Designing a nanobody against a bacterial S1 motif domain-containing protein

Target, a bacterial S1 motif domain-containing protein: MKRVEEITADIEVGKIYEGRVAKLMDFGAFVNILPGKDGLVHISQISDERVENVSDKLSEGEIVKVKVLEVDKQGRVRLSMKAANE

Starting nanobody, numbered sequentially along the chain: EVQLVESGGGLVQPGGSLTLSCAASGFGESPPIWAWYRQAPGKKRELVAGILVNDYKYYMDSVKGRFTISRDNAKNSVYLQMNSLRAEDTAVYYCATVVLEGGIYRYVWGQGTLVTVSS

All structures and binding outcomes here are computed predictions, not experimental measurements.

1. The first mutant is p.Tyr58Phe/p.Ile104Glu. The binder's Tyr58, in CDR2, rests against target His42, while Ile104, in CDR3, has no steady partner. Under these edits, the interface is predicted to become stronger, so this mutant becomes the template, the design that later edits build on. Phe58 keeps His42 and adds target Phe27, which binder Leu52 now also reaches. Losing the hydroxyl probably suits this aromatic patch, although neither edit is tested alone.

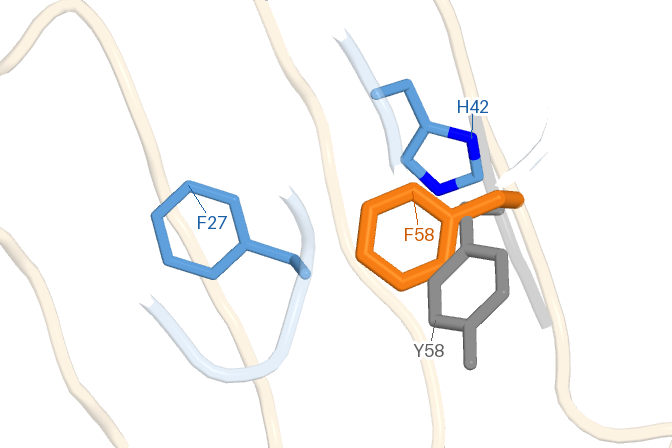
Binder edit p.Tyr58Phe beside target Phe27 and His42, with the old side chain gray, the new one orange and target residues blue. Only one of the repeated predictions is pictured each time, with dashes for its possible hydrogen bonds; the text follows the consensus of the predictions, so the two can differ.

2. In p.Pro32Asn/p.Tyr56Trp, the outgoing CDR1 proline touches target Arg76, and the CDR2 tyrosine touches target His42 and Arg78. The model reports essentially unaltered binding, and the template stays. Both new residues keep those partners, and Asn32 adds a hydrogen bond to target Asp72 without evident net benefit.

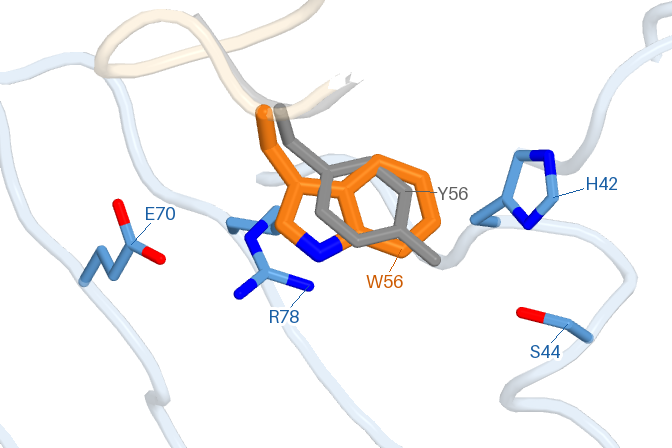
Binder edit p.Tyr56Trp with target His42, Ser44, Glu70 and Arg78.

3. The edit p.Val98Phe replaces a CDR3 valine nestled against target Met25, Phe27 and Phe30. When it is applied, predicted contact with the target weakens sharply, and the edit is dropped. The binder can no longer be placed reliably. Although the patch is hydrophobic, it probably lacks room for a ring here.

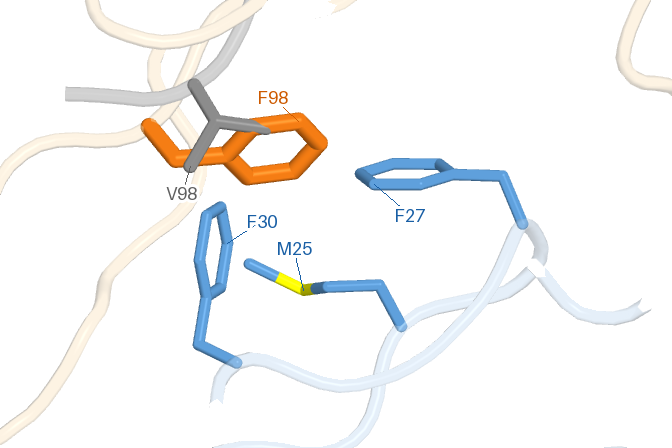
Binder edit p.Val98Phe with target Met25, Phe27 and Phe30.

4. Next, p.Pro32Glu puts an acid where proline meets target Arg76. Under this edit, the interface is expected to become weaker, so proline stays. Glu32 touches target Phe30 and Arg76 but forms no salt bridge. Nearby binder backbone gains hydrogen bonds to Arg76, yet binder Ile33 loses target Phe30, and Leu52 loses target Phe27 and His42. This rearrangement may cost more than it returns.

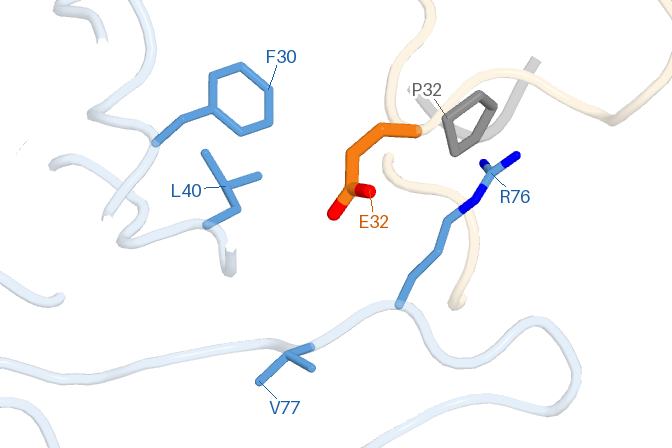
Binder edit p.Pro32Glu with target Phe30, Leu40, Arg76 and Val77.

5. The mutant p.Phe58His/p.Tyr105Glu changes two aromatics. Phe58 touches target Phe27 and His42; Tyr105, in CDR3, lies against target Lys23, Met25 and Phe30 and hydrogen-bonds to Asp38. The model reports severely impaired binding, and the template is retained. No dependable bound structure emerges. Trading a ring for an acid beside Asp38 is a plausible cause, but the more polar His58 may contribute.

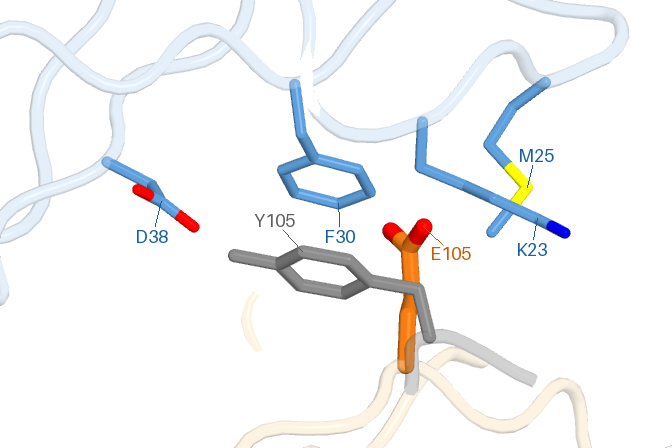
Binder edit p.Tyr105Glu, overlaid on the template's pose, with target Lys23, Met25, Phe30 and Asp38.

6. In p.Val53Gly/p.Arg106Pro, the CDR2 valine sits among target Asp72, Arg76, Val77 and Arg78, while the CDR3 arginine has no lasting contact. With both applied, modelled contact weakens greatly, and neither is kept. Gly53 only grazes Asp72 and Arg76, and binder Leu52 trades target Phe27 and His42 for Arg78. Removing the side chain likely leaves a gap, and proline could also distort CDR3.

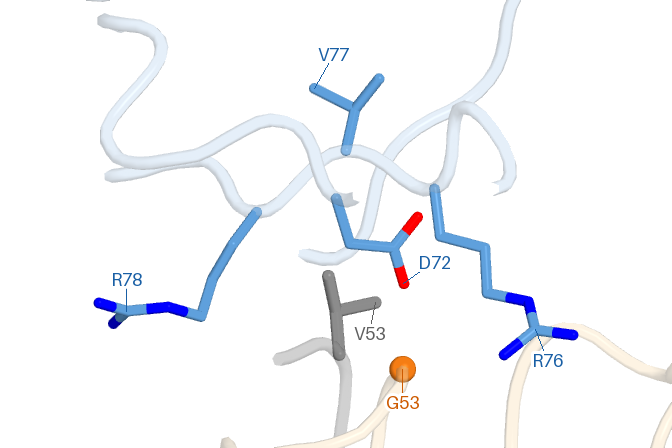
Binder edit p.Val53Gly with target Asp72, Arg76, Val77 and Arg78.

7. The edit p.Val53Glu replaces the same valine, beside target Arg76 and Arg78, with an acid. The interface is predicted to become weaker, so valine stays. Glu53 touches Arg76 but lies near the negatively charged target Asp72 and loses Val77 and Arg78. Repulsion and lost packing probably outweigh any attraction to the arginines.

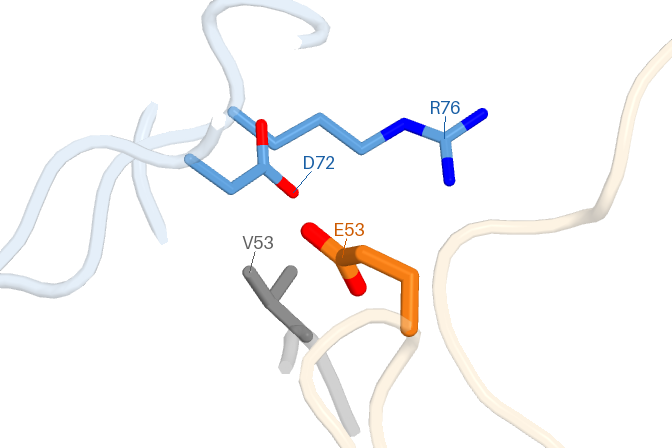
Binder edit p.Val53Glu with target Asp72 and Arg76, the old binder overlaid on the new pose.

8. With p.Leu52Ile, an isomer replaces the CDR2 leucine that touches target Phe27, Leu40 and His42. The model reports improved binding, and this becomes the template. Ile52 keeps Leu40 and His42 and exchanges Phe27 for target Arg78. Branching closer to the backbone may fit this surface better.

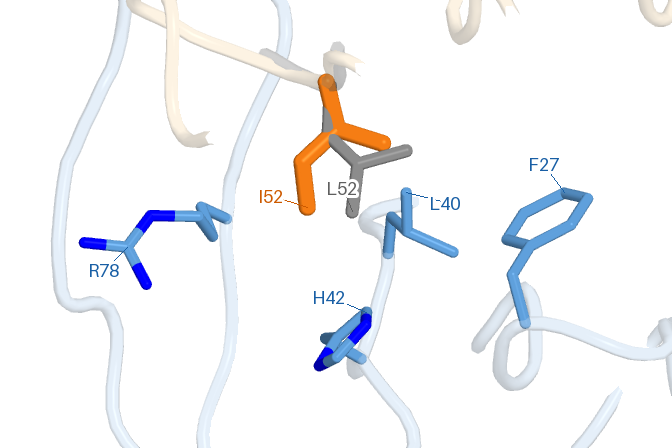
Binder edit p.Leu52Ile with target Phe27, Leu40, His42 and Arg78.

9. Next comes p.Ser30Asn/p.Asn54Pro. Ser30, in CDR1, makes a backbone hydrogen bond to target Arg76; Asn54, in CDR2, touches target Asp72 and hydrogen-bonds to Glu70. With these edits, predicted contact persists about unchanged, and the template stands. Asn30 keeps the backbone bond, while Pro54 touches both acids without a hydrogen bond, suggesting that Asn54's bond is dispensable.

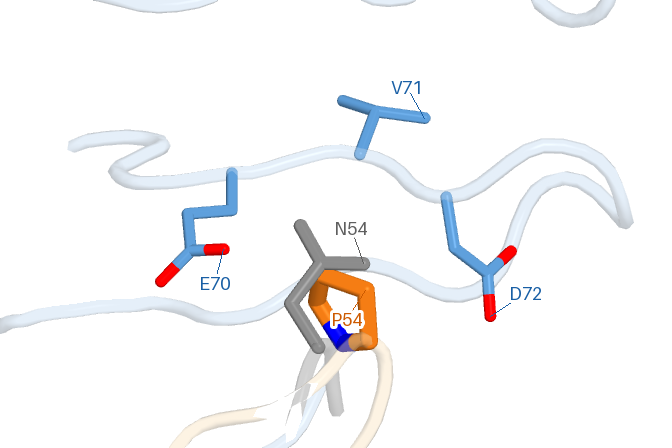
Binder edit p.Asn54Pro with target Glu70, Val71 and Asp72.

10. The mutant p.Tyr56Arg/p.Tyr105Glu replaces one tyrosine against target His42 and Arg78 and another against target Lys23, Phe30 and Asp38. The interface is expected to become far weaker, and both edits are discarded. The model finds no convincing placement. Each edit would remove a ring and put like charges together, Arg56 near Arg78 and Glu105 near Asp38, so either could be responsible.

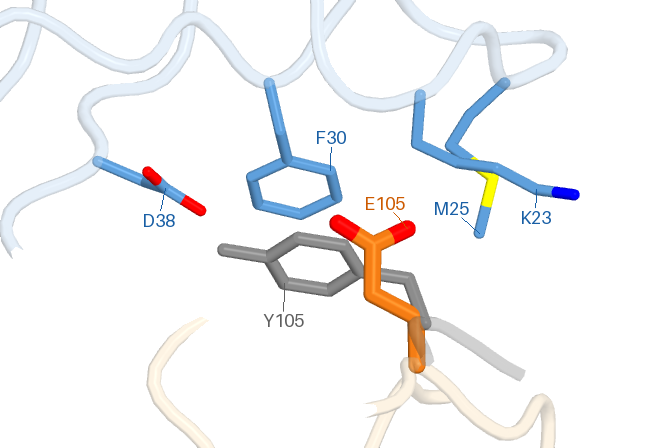
Binder edit p.Tyr105Glu, overlaid on the template's pose, with target Lys23, Met25, Phe30 and Asp38.

11. The edit p.Val53Leu lengthens a side chain now touching target Asp72, Arg76 and Arg78. The model reports improved binding, giving a new template. Leu53 keeps both arginines, leaves Asp72 and reaches target Glu70 and Val77, while binder Asn54 stops packing against the two acids. The extra carbon probably fills the site more completely without adding charge.

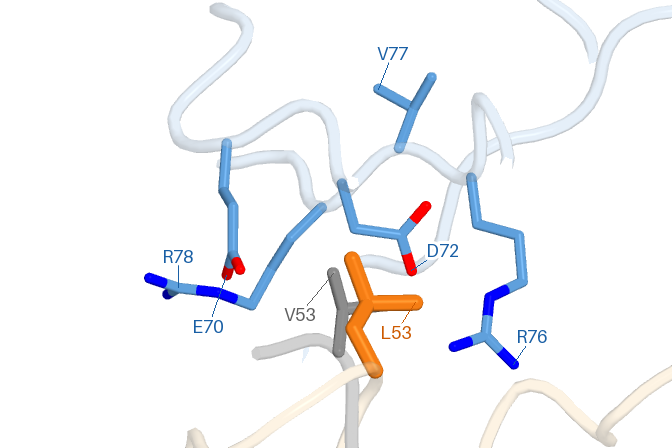
Binder edit p.Val53Leu with target Glu70, Asp72, Arg76, Val77 and Arg78.

12. The edit p.Ile52Leu restores leucine where isoleucine touches target Leu40, His42 and Arg78. When it is applied, computed contact weakens markedly, so isoleucine stays. Leu52 regains target Phe27 but loses Arg78. Despite some new contacts elsewhere, binder Leu53 loses target Glu70, and Pro31 loses its backbone bond to target Arg76. The isomers differ more than in mutant 8, suggesting that positions 52 and 53 fit as a pair.

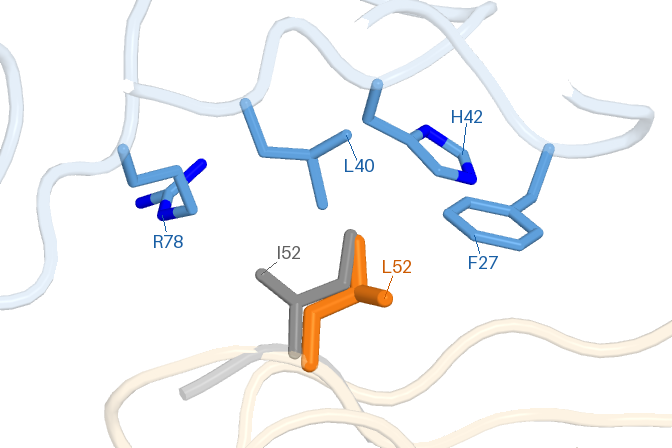
Binder edit p.Ile52Leu with target Phe27, Leu40, His42 and Arg78.

13. In p.Asp55Thr/p.Lys57Thr, neither outgoing CDR2 residue touches the target consistently. The interface is predicted to become stronger, and both edits enter the template. Thr55 hydrogen-bonds to target Glu70, Thr57 has no steady partner, and binder Ile33 gains target Leu40. A neutral hydroxyl likely suits Glu70 better than another acid does, though the two edits' effects are not separated.

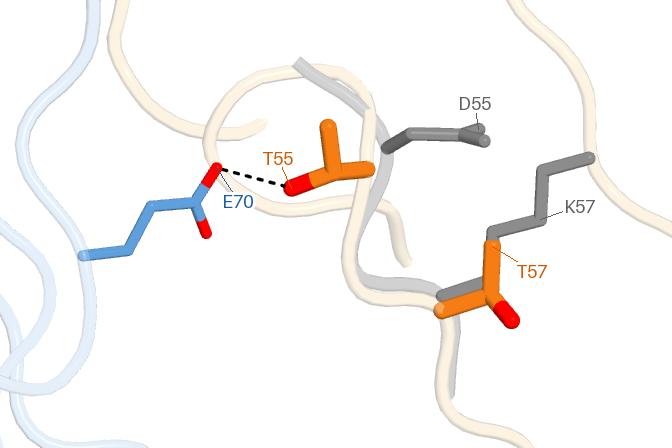
Binder edits p.Asp55Thr/p.Lys57Thr with target Glu70.

14. The edit p.Phe58Asn swaps the ring against target Phe27 and His42 for a small amide. The model reports greatly impaired binding, and phenylalanine is retained. Asn58 hydrogen-bonds to His42 but loses Phe27, and binder Ser30 and Pro31 each lose a hydrogen bond to target Arg76. The new polar bond apparently cannot replace aromatic packing.

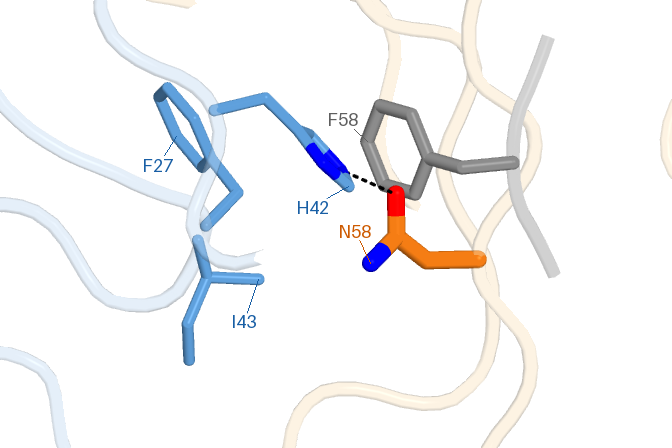
Binder edit p.Phe58Asn with target Phe27, His42 and Ile43.

15. Now consider p.Leu53Phe/p.Tyr56Pro. Leu53 contacts target Glu70, Arg76, Val77 and Arg78; Tyr56 lies against target His42 and Arg78 and hydrogen-bonds to Ser44. With both edits, contact is expected to weaken substantially, and the template stays. Phe53 loses Glu70, Pro56 holds no partner, and binder Ile52 loses Arg78. The missing tyrosine, a constrained backbone or excess bulk at position 53 could each contribute.

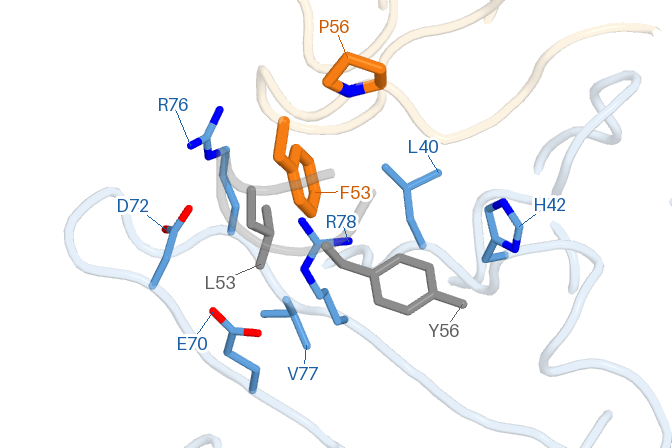
Binder edits p.Leu53Phe/p.Tyr56Pro with target residues including His42, Glu70, Arg76, Val77 and Arg78.

16. The mutant p.Leu53Gly/p.Thr55Asp changes that same leucine and the threonine bonded to target Glu70. The modelled interface becomes much weaker, and neither edit is kept. Gly53 merely brushes target Asp72 and Arg76. Asp55 sits near Glu70, and binder Arg71 approaches target Arg76, so charge repulsion probably compounds the lost packing.

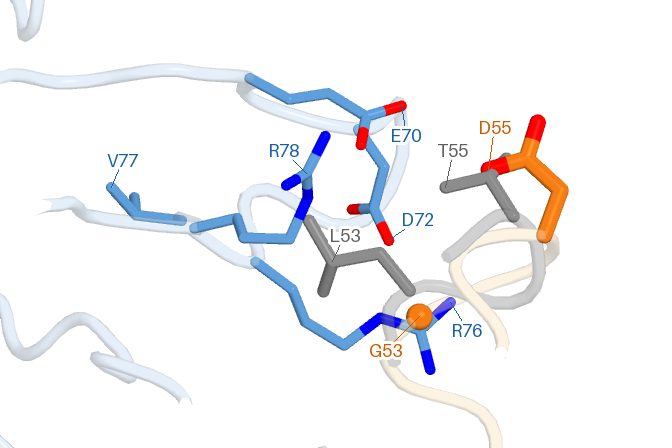
Binder edits p.Leu53Gly/p.Thr55Asp with target Glu70, Asp72, Arg76, Val77 and Arg78.

17. The edit p.Ile52Met puts a flexible chain where isoleucine meets target Leu40, His42 and Arg78. The model reports roughly unaltered binding, so isoleucine remains. Met52 keeps these partners and adds target Phe27, while binder Ser30 loses a hydrogen bond to target Arg76. Retaining Arg78 may explain why methionine is tolerated better than leucine.

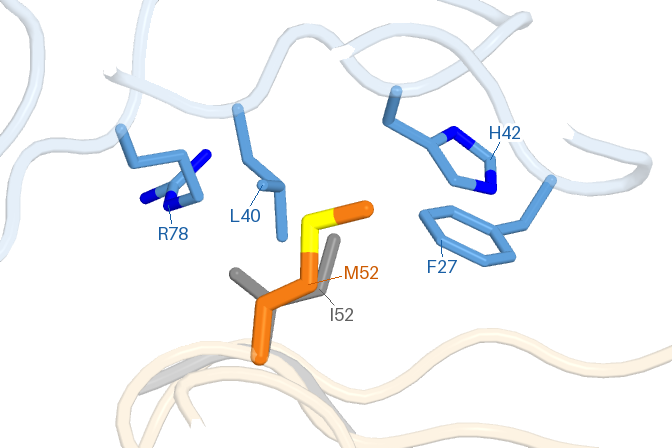
Binder edit p.Ile52Met with target Phe27, Leu40, His42 and Arg78.

The best design overall is mutant 13, which carries p.Leu52Ile/p.Val53Leu/p.Asp55Thr/p.Lys57Thr/p.Tyr58Phe/p.Ile104Glu. It is predicted to bind far better than the starting nanobody, with a confidently modelled interface.

Final sequence: EVQLVESGGGLVQPGGSLTLSCAASGFGESPPIWAWYRQAPGKKRELVAGIILNTYTFYMDSVKGRFTISRDNAKNSVYLQMNSLRAEDTAVYYCATVVLEGGEYRYVWGQGTLVTVSS

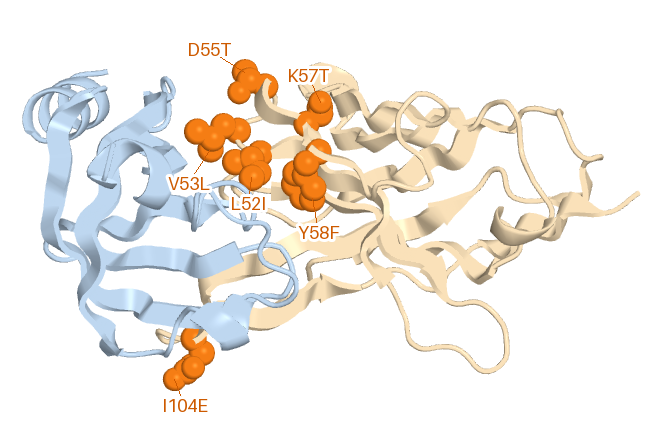
The final complex, with the target pale blue, the binder pale orange and side chains that differ from the start as orange spheres.

For this target, the predictions favor a closely fitted, largely hydrophobic CDR2. Binder position 52 suits isoleucine or methionine against target Leu40, His42 and Arg78, and position 53 suits leucine against target Glu70 and Arg76 to Arg78. Paired edits suggest a neutral hydrogen-bond donor at 55 facing target Glu70, an aromatic at 56 against target His42 and Arg78, and phenylalanine at 58 against target Phe27 and His42.

Elsewhere, the predictions favor keeping the binder's compact Val98 against target Met25, Phe27 and Phe30, and probably Tyr105 beside target Asp38. Binder Ser30 and Pro31 hydrogen-bond to target Arg76. Further modelled contacts, untested by edits, link binder Tyr37 and Tyr107 to target Asp26, binder Ile33 and Leu47 to target Phe27, and binder Asp61 to target Arg50.

The predictions disfavor a bulky ring at binder position 98, a small polar residue at 58, glutamate at 32 or 53, and leucine at 52 alongside Leu53. From paired edits only, they also argue against glycine or phenylalanine at 53, arginine or proline at 56, and acids at 55 or 105, where the target presents acids of its own.